Nanobody variants against a DUF306 domain-containing protein

Target, a DUF306 domain-containing protein from Labrys: MRVLRSLALAALSAVTLTSCSMFGSVPPNNVPPTLPKPMDSKASRPFPMNRTFAAISYKDQQFKDDRPTILVSDSYRGTGFSACNNWSATIIPRADQRMAIGPVAISKRKCADRLMHNEQVFLFVMRTSTDWSYDGYTLTLRGPYGEMKFQPAA

Starting nanobody, numbered sequentially along the chain: QVQLQESGGGLVQAGGSLRLSCTTSGFWKGPMVISWFRQAPGEEREFVGAISELGGGTDYADSVKGRFTISRDNAKNTFYLQMNSLKTEDTAVYYCAAGLPLSLGDSRPEQYLFWGQGTQVTVSS

This is the structural model for those sequences.
Amino acid sequence: MRVLRSLALAALSAVTLTSCSMFGSVPPNNVPPTLPKPMDSKASRPFPMNRTFAAISYKDQQFKDDRPTILVSDSYRGTGFSACNNWSATIIPRADQRMAIGPVAISKRKCADRLMHNEQVFLFVMRTSTDWSYDGYTLTLRGPYGEMKFQPAA
Amino acid sequence: QVQLQESGGGLVQAGGSLRLSCTTSGFWKGPMVISWFRQAPGEEREFVGAISELGGGTDYADSVKGRFTISRDNAKNTFYLQMNSLKTEDTAVYYCAAGLPLSLGDSRPEQYLFWGQGTQVTVSS
């Protein structure tokens, strides 16, 4: 005893495709800064201890005259020039490309307003840095307020 | 976390004067540059002038030099833009902004971290 063939009639269904637009969030004017992600330690050379570096840029802005400087000794003493004054702090660059910077002491010279301003920007951005990288020539410090690049002093 | 609020905008006749205020609030322990920018309809934001919070130095766009002055209230976190000899070309929304530019005179909007919502200034003939 065999075989029934059934042909089913196909019903046409109209399918309405609705595309949804993805709205990106509008960033607020006062978005808190975020810390940069540390670089891969294999891509960075060791921190350049015992060598003086001059600040060449902060973000896209150039240091021209009276460049700030940084030297970190084997005893983790950071010293330098900050556009007007001399500064010192404990600076601990870690092998995982993180860094800690202690309280900054500065001398008390008075200079022209432009130099006093550049000094304060340098010291604030430097002392709030949390990460570093070194490619063999350029030392980069990074923190919530942007990055500062340094090259060997002449 | 700095919040900025402008006030003092309004309607003024050409040749008149107006003073804008920028009140800062929130936590900030570093140096700060306070700048004024303006934007006319269909235009990009234009630098007007800046003051370094700590050094007292100022700089101004050439179009406003000698007419506009930026100052600070010694007792409070309030900054002023005094606008004298106003022209119809000064009609714009005026913004205050805060950030860390190295050069006051070449300040670009990208150098500023925090912005107010703006106040309208209209100069009629």

All structures and binding outcomes here are computed predictions, not measurements.

1. Q: What does arginine in place of the binder's Leu54 do? A: Computed binding goes up, and Arg54 enters the baseline. In CDR2, leucine rests against target Gln120, while arginine only grazes it. No added contact explains the gain, though a polar residue may suit this spot better.

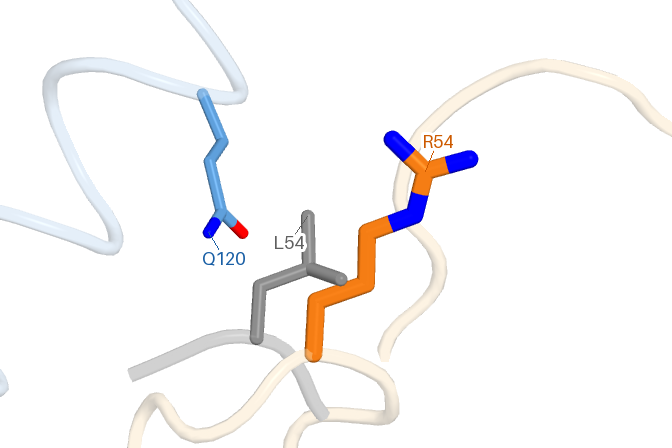
Arginine (orange) in place of binder Leu54 (gray), with target Gln120 (blue). Only one of the repeated predictions is pictured each time, with dashes for its possible hydrogen bonds; only those that persist from model to model count as bonds in the text.

2. Q: What about aspartate in place of Gly30 and serine in place of Arg54? A: The pair is predicted to diminish binding and is dropped. Ser54 hydrogen-bonds to target Asp113, and position 30 brushes target Gln120 instead of Phe124. The binder shifts, pulling its Trp28 off target Phe124 and Tyr145 and its Leu102 off Tyr58, which probably outweighs the new bond.

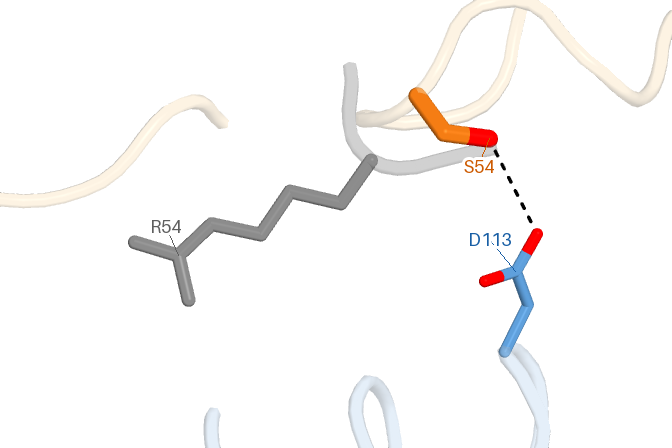
Serine in place of Arg54, with target Asp113 and the old binder overlaid on the new pose.

3. Q: How does leucine in place of Val33 fare? A: Computed binding falls sharply, so valine stays. This CDR1 residue loses its faint contact with target His117, while binder Arg54 gains a hydrogen bond to Gln120. These small changes do not explain the drop.

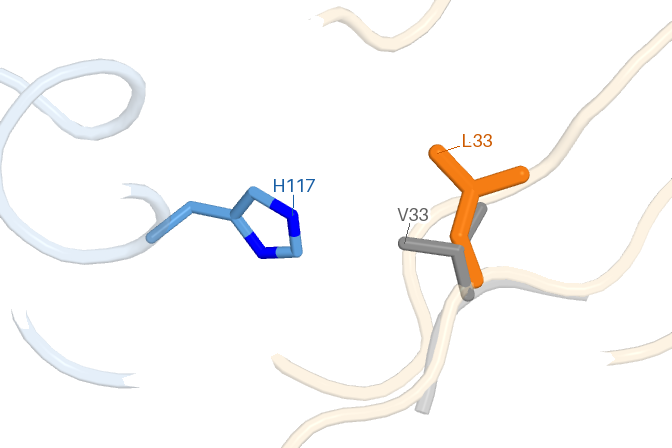
Leucine in place of Val33, with target His117.

4. Q: What does serine in place of Arg54 do alone? A: Computed binding holds about level, and the baseline keeps arginine. Serine hydrogen-bonds to target His117 and lies against Gln120, which arginine hardly reaches. This points to Asp30 as the likely problem in variant 2.

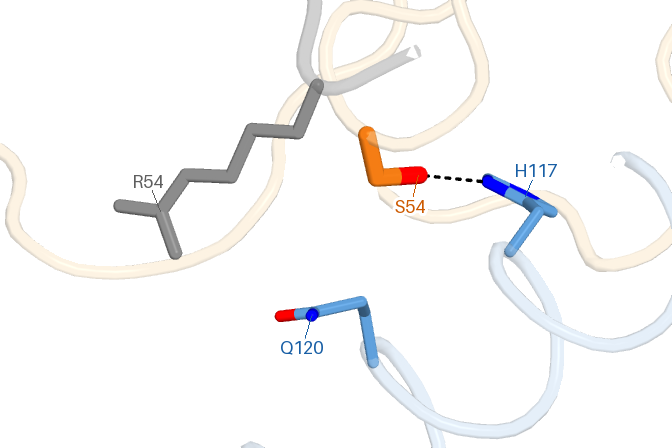
Serine in place of Arg54, with target His117 and Gln120.

5. Q: And histidine in place of Arg54? A: Predicted binding is essentially unchanged, so arginine remains. Histidine meets target His117 and Gln120, hydrogen-bonding to the former, while binder Gln111 loses its bond to Gln61. Position 54 seems to accept several polar side chains.

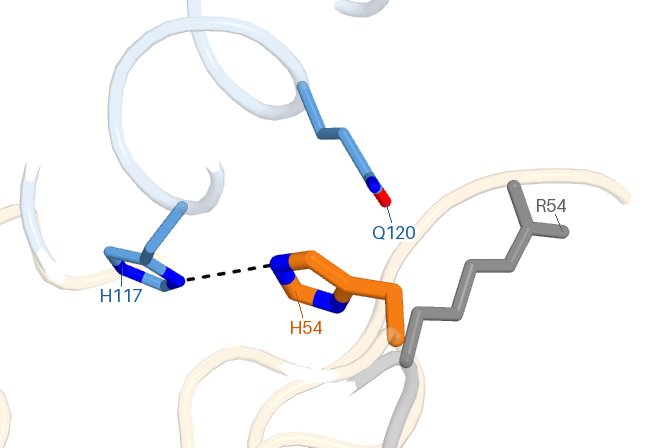
Histidine in place of Arg54, with target His117 and Gln120.

6. Q: What follows from proline in place of Gly30 and lysine in place of Gln111? A: The variant is predicted to bind far more weakly and is set aside. In the baseline, Gly30 skims target Phe124 and Gln111 hydrogen-bonds to target Gln61. The variant cannot be placed reliably on the target, and neither mutation can be singled out.

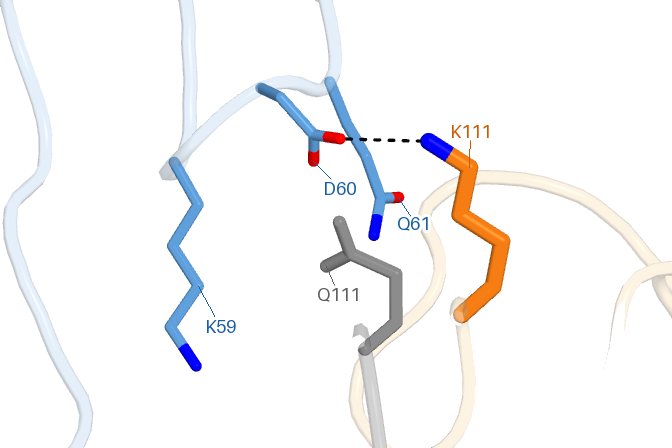
Lysine in place of Gln111, with target Lys59, Asp60 and Gln61.

7. Q: How about valine in place of Gly30 and glutamate in place of Phe114? A: Computed binding goes down, and the baseline stands. In a shifted pose, Val30 presses on target Phe124 and binder Leu100 reaches Tyr145. Position 114 has no stable contact before or after, so the contacts leave the loss unexplained.

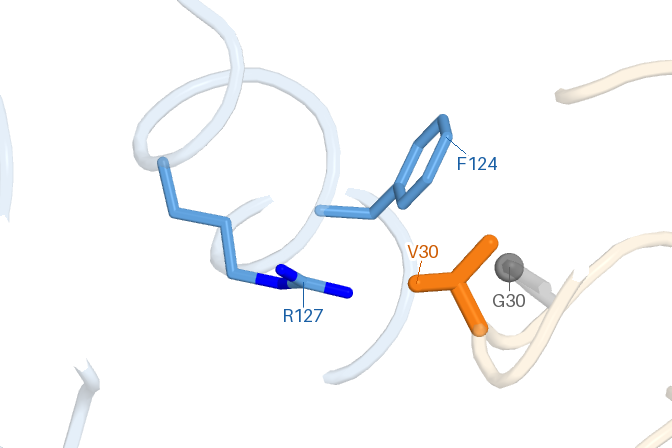
Valine in place of Gly30, with target Phe124 and Arg127.

8. Q: What happens with leucine in place of Gly55 and tryptophan in place of Leu113? A: Together they are predicted to boost binding, and both join the baseline. Where glycine only grazes target Asp113, Leu55 lies against the target's helical Met116, His117 and Gln120. Trp113 turns a glancing contact with target Tyr145 into packing. As the pose adjusts, binder Gln111 trades packing on Gln61 for a hydrogen bond to Lys59. Either larger side chain may help by burying more surface.

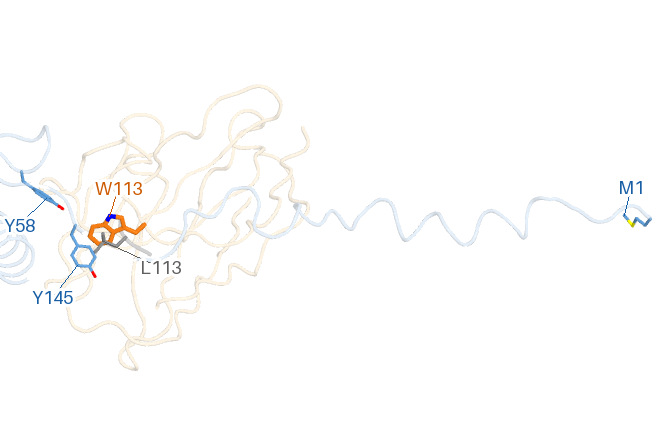
Tryptophan in place of Leu113, with target Met1, Tyr58 and Tyr145.

9. Q: What does arginine in place of Leu102 do? A: It is predicted to diminish binding, so leucine stays. This CDR3 leucine nestles among target Gln61, Phe63, Asn118 and Val121, with backbone hydrogen bonds to Gln61 and His117. Arginine reaches target Tyr58 and bonds to Asn118, but gives up Val121 and those backbone bonds. The pose moves, breaking binder Arg108's salt bridge to Asp60. A long, charged side chain probably fits this partly hydrophobic site poorly.

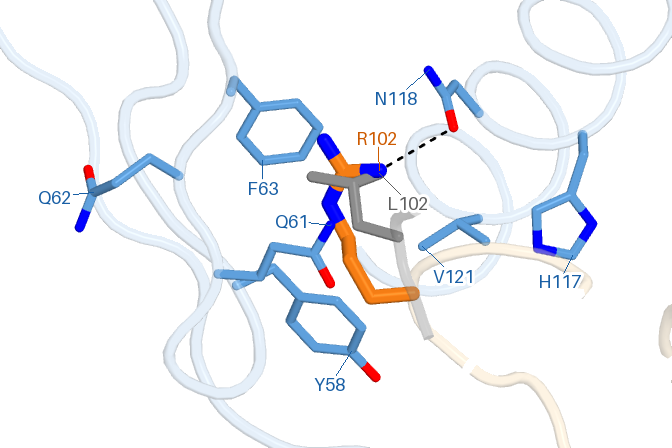
Arginine in place of Leu102, with target residues including Tyr58, Gln61, Phe63 and Asn118.

10. Q: What about asparagine in place of Gly30? A: Computed binding drops steeply, and glycine is retained. Asn30 settles against target Gln120 rather than near Phe124. The binder shifts, and although its Arg54 gains contacts, its Trp28 leaves target Tyr145 and its Pro31 leaves Gln120 and Phe124. CDR1 may need glycine's small size or backbone freedom.

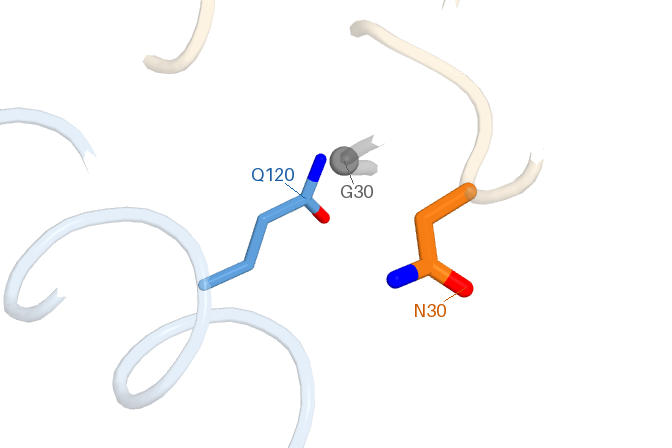
Asparagine in place of Gly30, with target Gln120 and the old binder overlaid on the new pose.

11. Q: How do leucine in place of Gly30 and arginine in place of Leu55 fare? A: They are predicted to diminish binding greatly, and neither is kept. No trustworthy pose emerges. Losing the glycine and disturbing Leu55's fit against target Met116, His117 and Gln120 are both plausible causes.

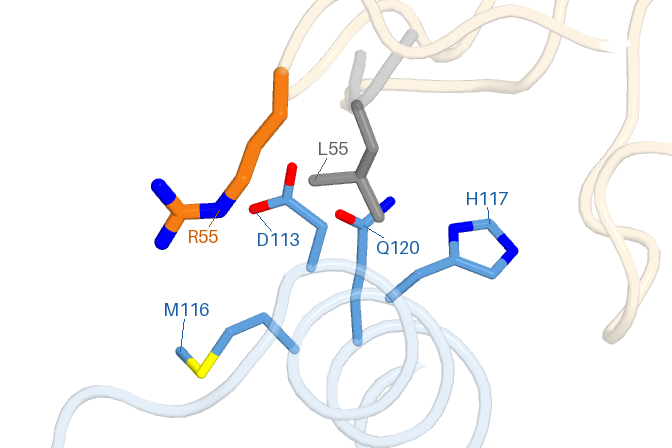
Arginine in place of Leu55, with target Asp113, Met116, His117 and Gln120.

12. Q: What comes of glutamate in place of Leu100 and leucine in place of Pro101? A: This variant is predicted to bind more weakly, leaving the baseline as it is. Position 100 exchanges packing on target Val121 and Phe124 for a salt bridge to Lys59 and a backbone bond to Gln61. Position 101 keeps its backbone bond to target His117, but the altered pose takes binder Trp28 off Phe124 and Tyr145. The new contacts apparently cannot repay the lost hydrophobic packing.

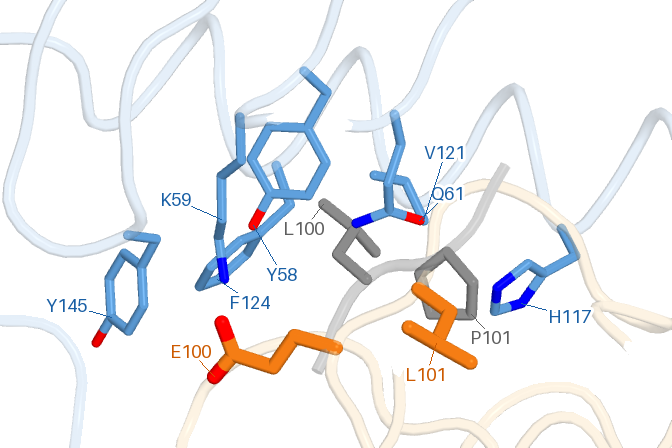
Glutamate and leucine in place of Leu100 and Pro101, with target residues including Lys59, His117, Val121 and Phe124.

13. Q: And asparagine in place of Arg54 with alanine in place of Leu102? A: Computed binding goes down, so both are discarded. Asn54 hydrogen-bonds to target Gln120, but Ala102 retains only packing on target Gln61, and binder Arg108 loses its salt bridge as the pose shifts. Since position 54 tolerates other polar residues, the shortened side chain at 102 is the likelier cause, though it is not tested alone.

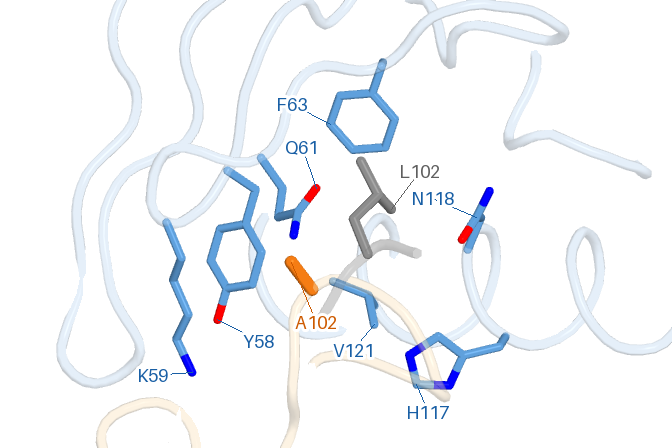
Alanine in place of Leu102, with target residues including Gln61, Phe63, Asn118 and Val121.

14. Q: What happens with asparagine in place of Leu104 and tyrosine in place of Phe114? A: Computed binding scarcely moves, and neither is adopted. Position 104 loses its light touch on target His117, while Tyr114 sits more fully against target Asn30. In the shifted pose, binder Ser103 bonds to Asn118 but binder Trp28 leaves Phe124, so gains and losses may cancel.

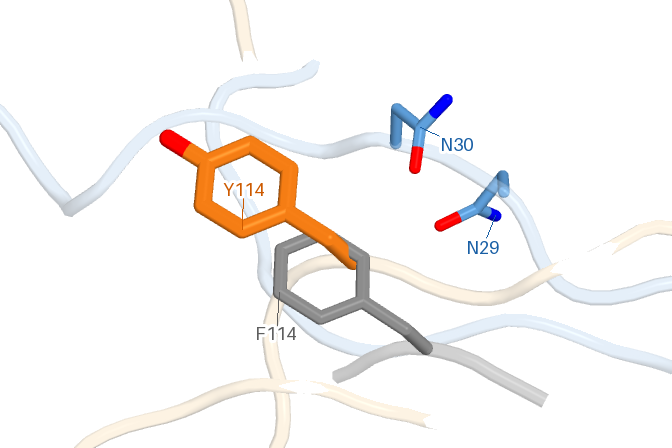
Tyrosine in place of Phe114, with target Asn29 and Asn30.

15. Q: How about tyrosine in place of Pro101 and methionine in place of Leu102? A: The variant is predicted to bind much more weakly and is not kept. Tyr101 reaches target Phe124 and Tyr145 but loses the backbone bond to His117. Met102 keeps its own such bond and none of leucine's packing, while binder Leu100 slips off Val121. The pair seems to unseat CDR3.

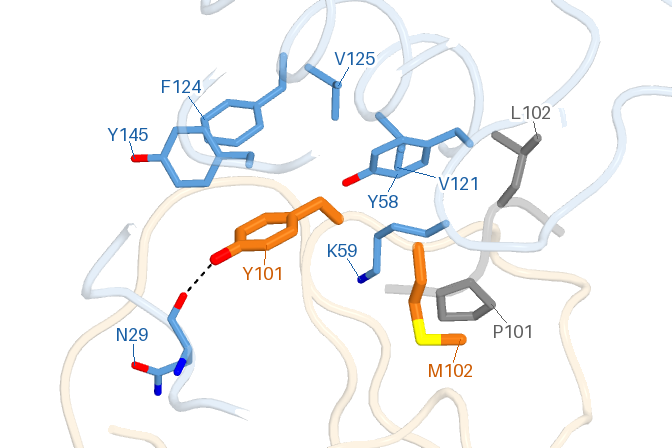
Tyrosine and methionine in place of Pro101 and Leu102, with target residues including Val121, Phe124 and Tyr145, and the old binder overlaid on the new pose.

16. Q: What does isoleucine in place of Met32 do? A: Computed binding goes up, and Ile32 joins the baseline. Neither side chain steadily contacts the target, though the binder's framework Tyr95 now meets target Pro27. The effect may be indirect, perhaps through the shape of CDR1.

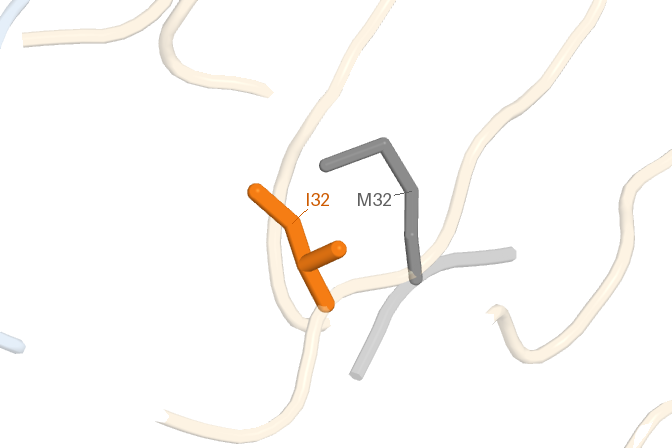
Isoleucine in place of Met32, with no target residue near enough to show.

The best variant carries Ile32, Arg54, Leu55 and Trp113, and is predicted to bind far more tightly than the start: QVQLQESGGGLVQAGGSLRLSCTTSGFWKGPIVISWFRQAPGEEREFVGAISERLGGTDYADSVKGRFTISRDNAKNTFYLQMNSLKTEDTAVYYCAAGLPLSLGDSRPEQYWFWGQGTQVTVSS

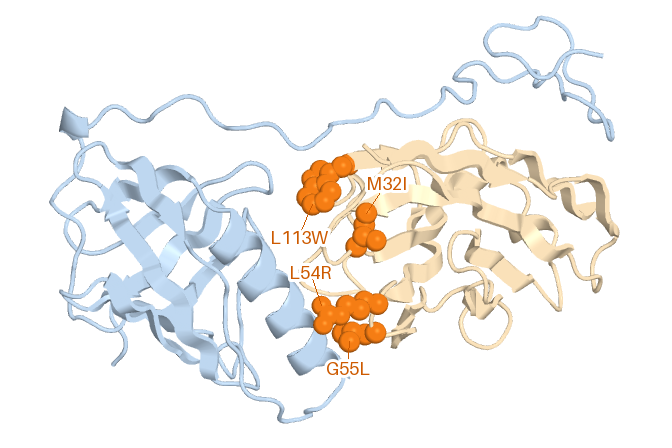
The final complex, with the target pale blue, the binder pale orange and the mutated side chains as orange spheres.

Against this target, the predictions favor hydrophobic packing supported by polar contacts. Binder Leu102 sits against target Phe63 and Val121, while binder Trp28, Pro31 and Leu100 gather around target Phe124. Binder Arg108 supplies a positive charge for target Asp60, and binder Gln111 hydrogen-bonds to the same loop. Bulky Leu55 and Trp113 are favored as a pair, meeting the target's helix and its Tyr145 respectively.

Elsewhere in the binder, the predictions prefer a polar residue at 54, isoleucine at 32 and valine over leucine at 33. They argue against replacing Gly30, and against charged or resized side chains at 100 to 102 that sacrifice leucine packing, even when new contacts appear.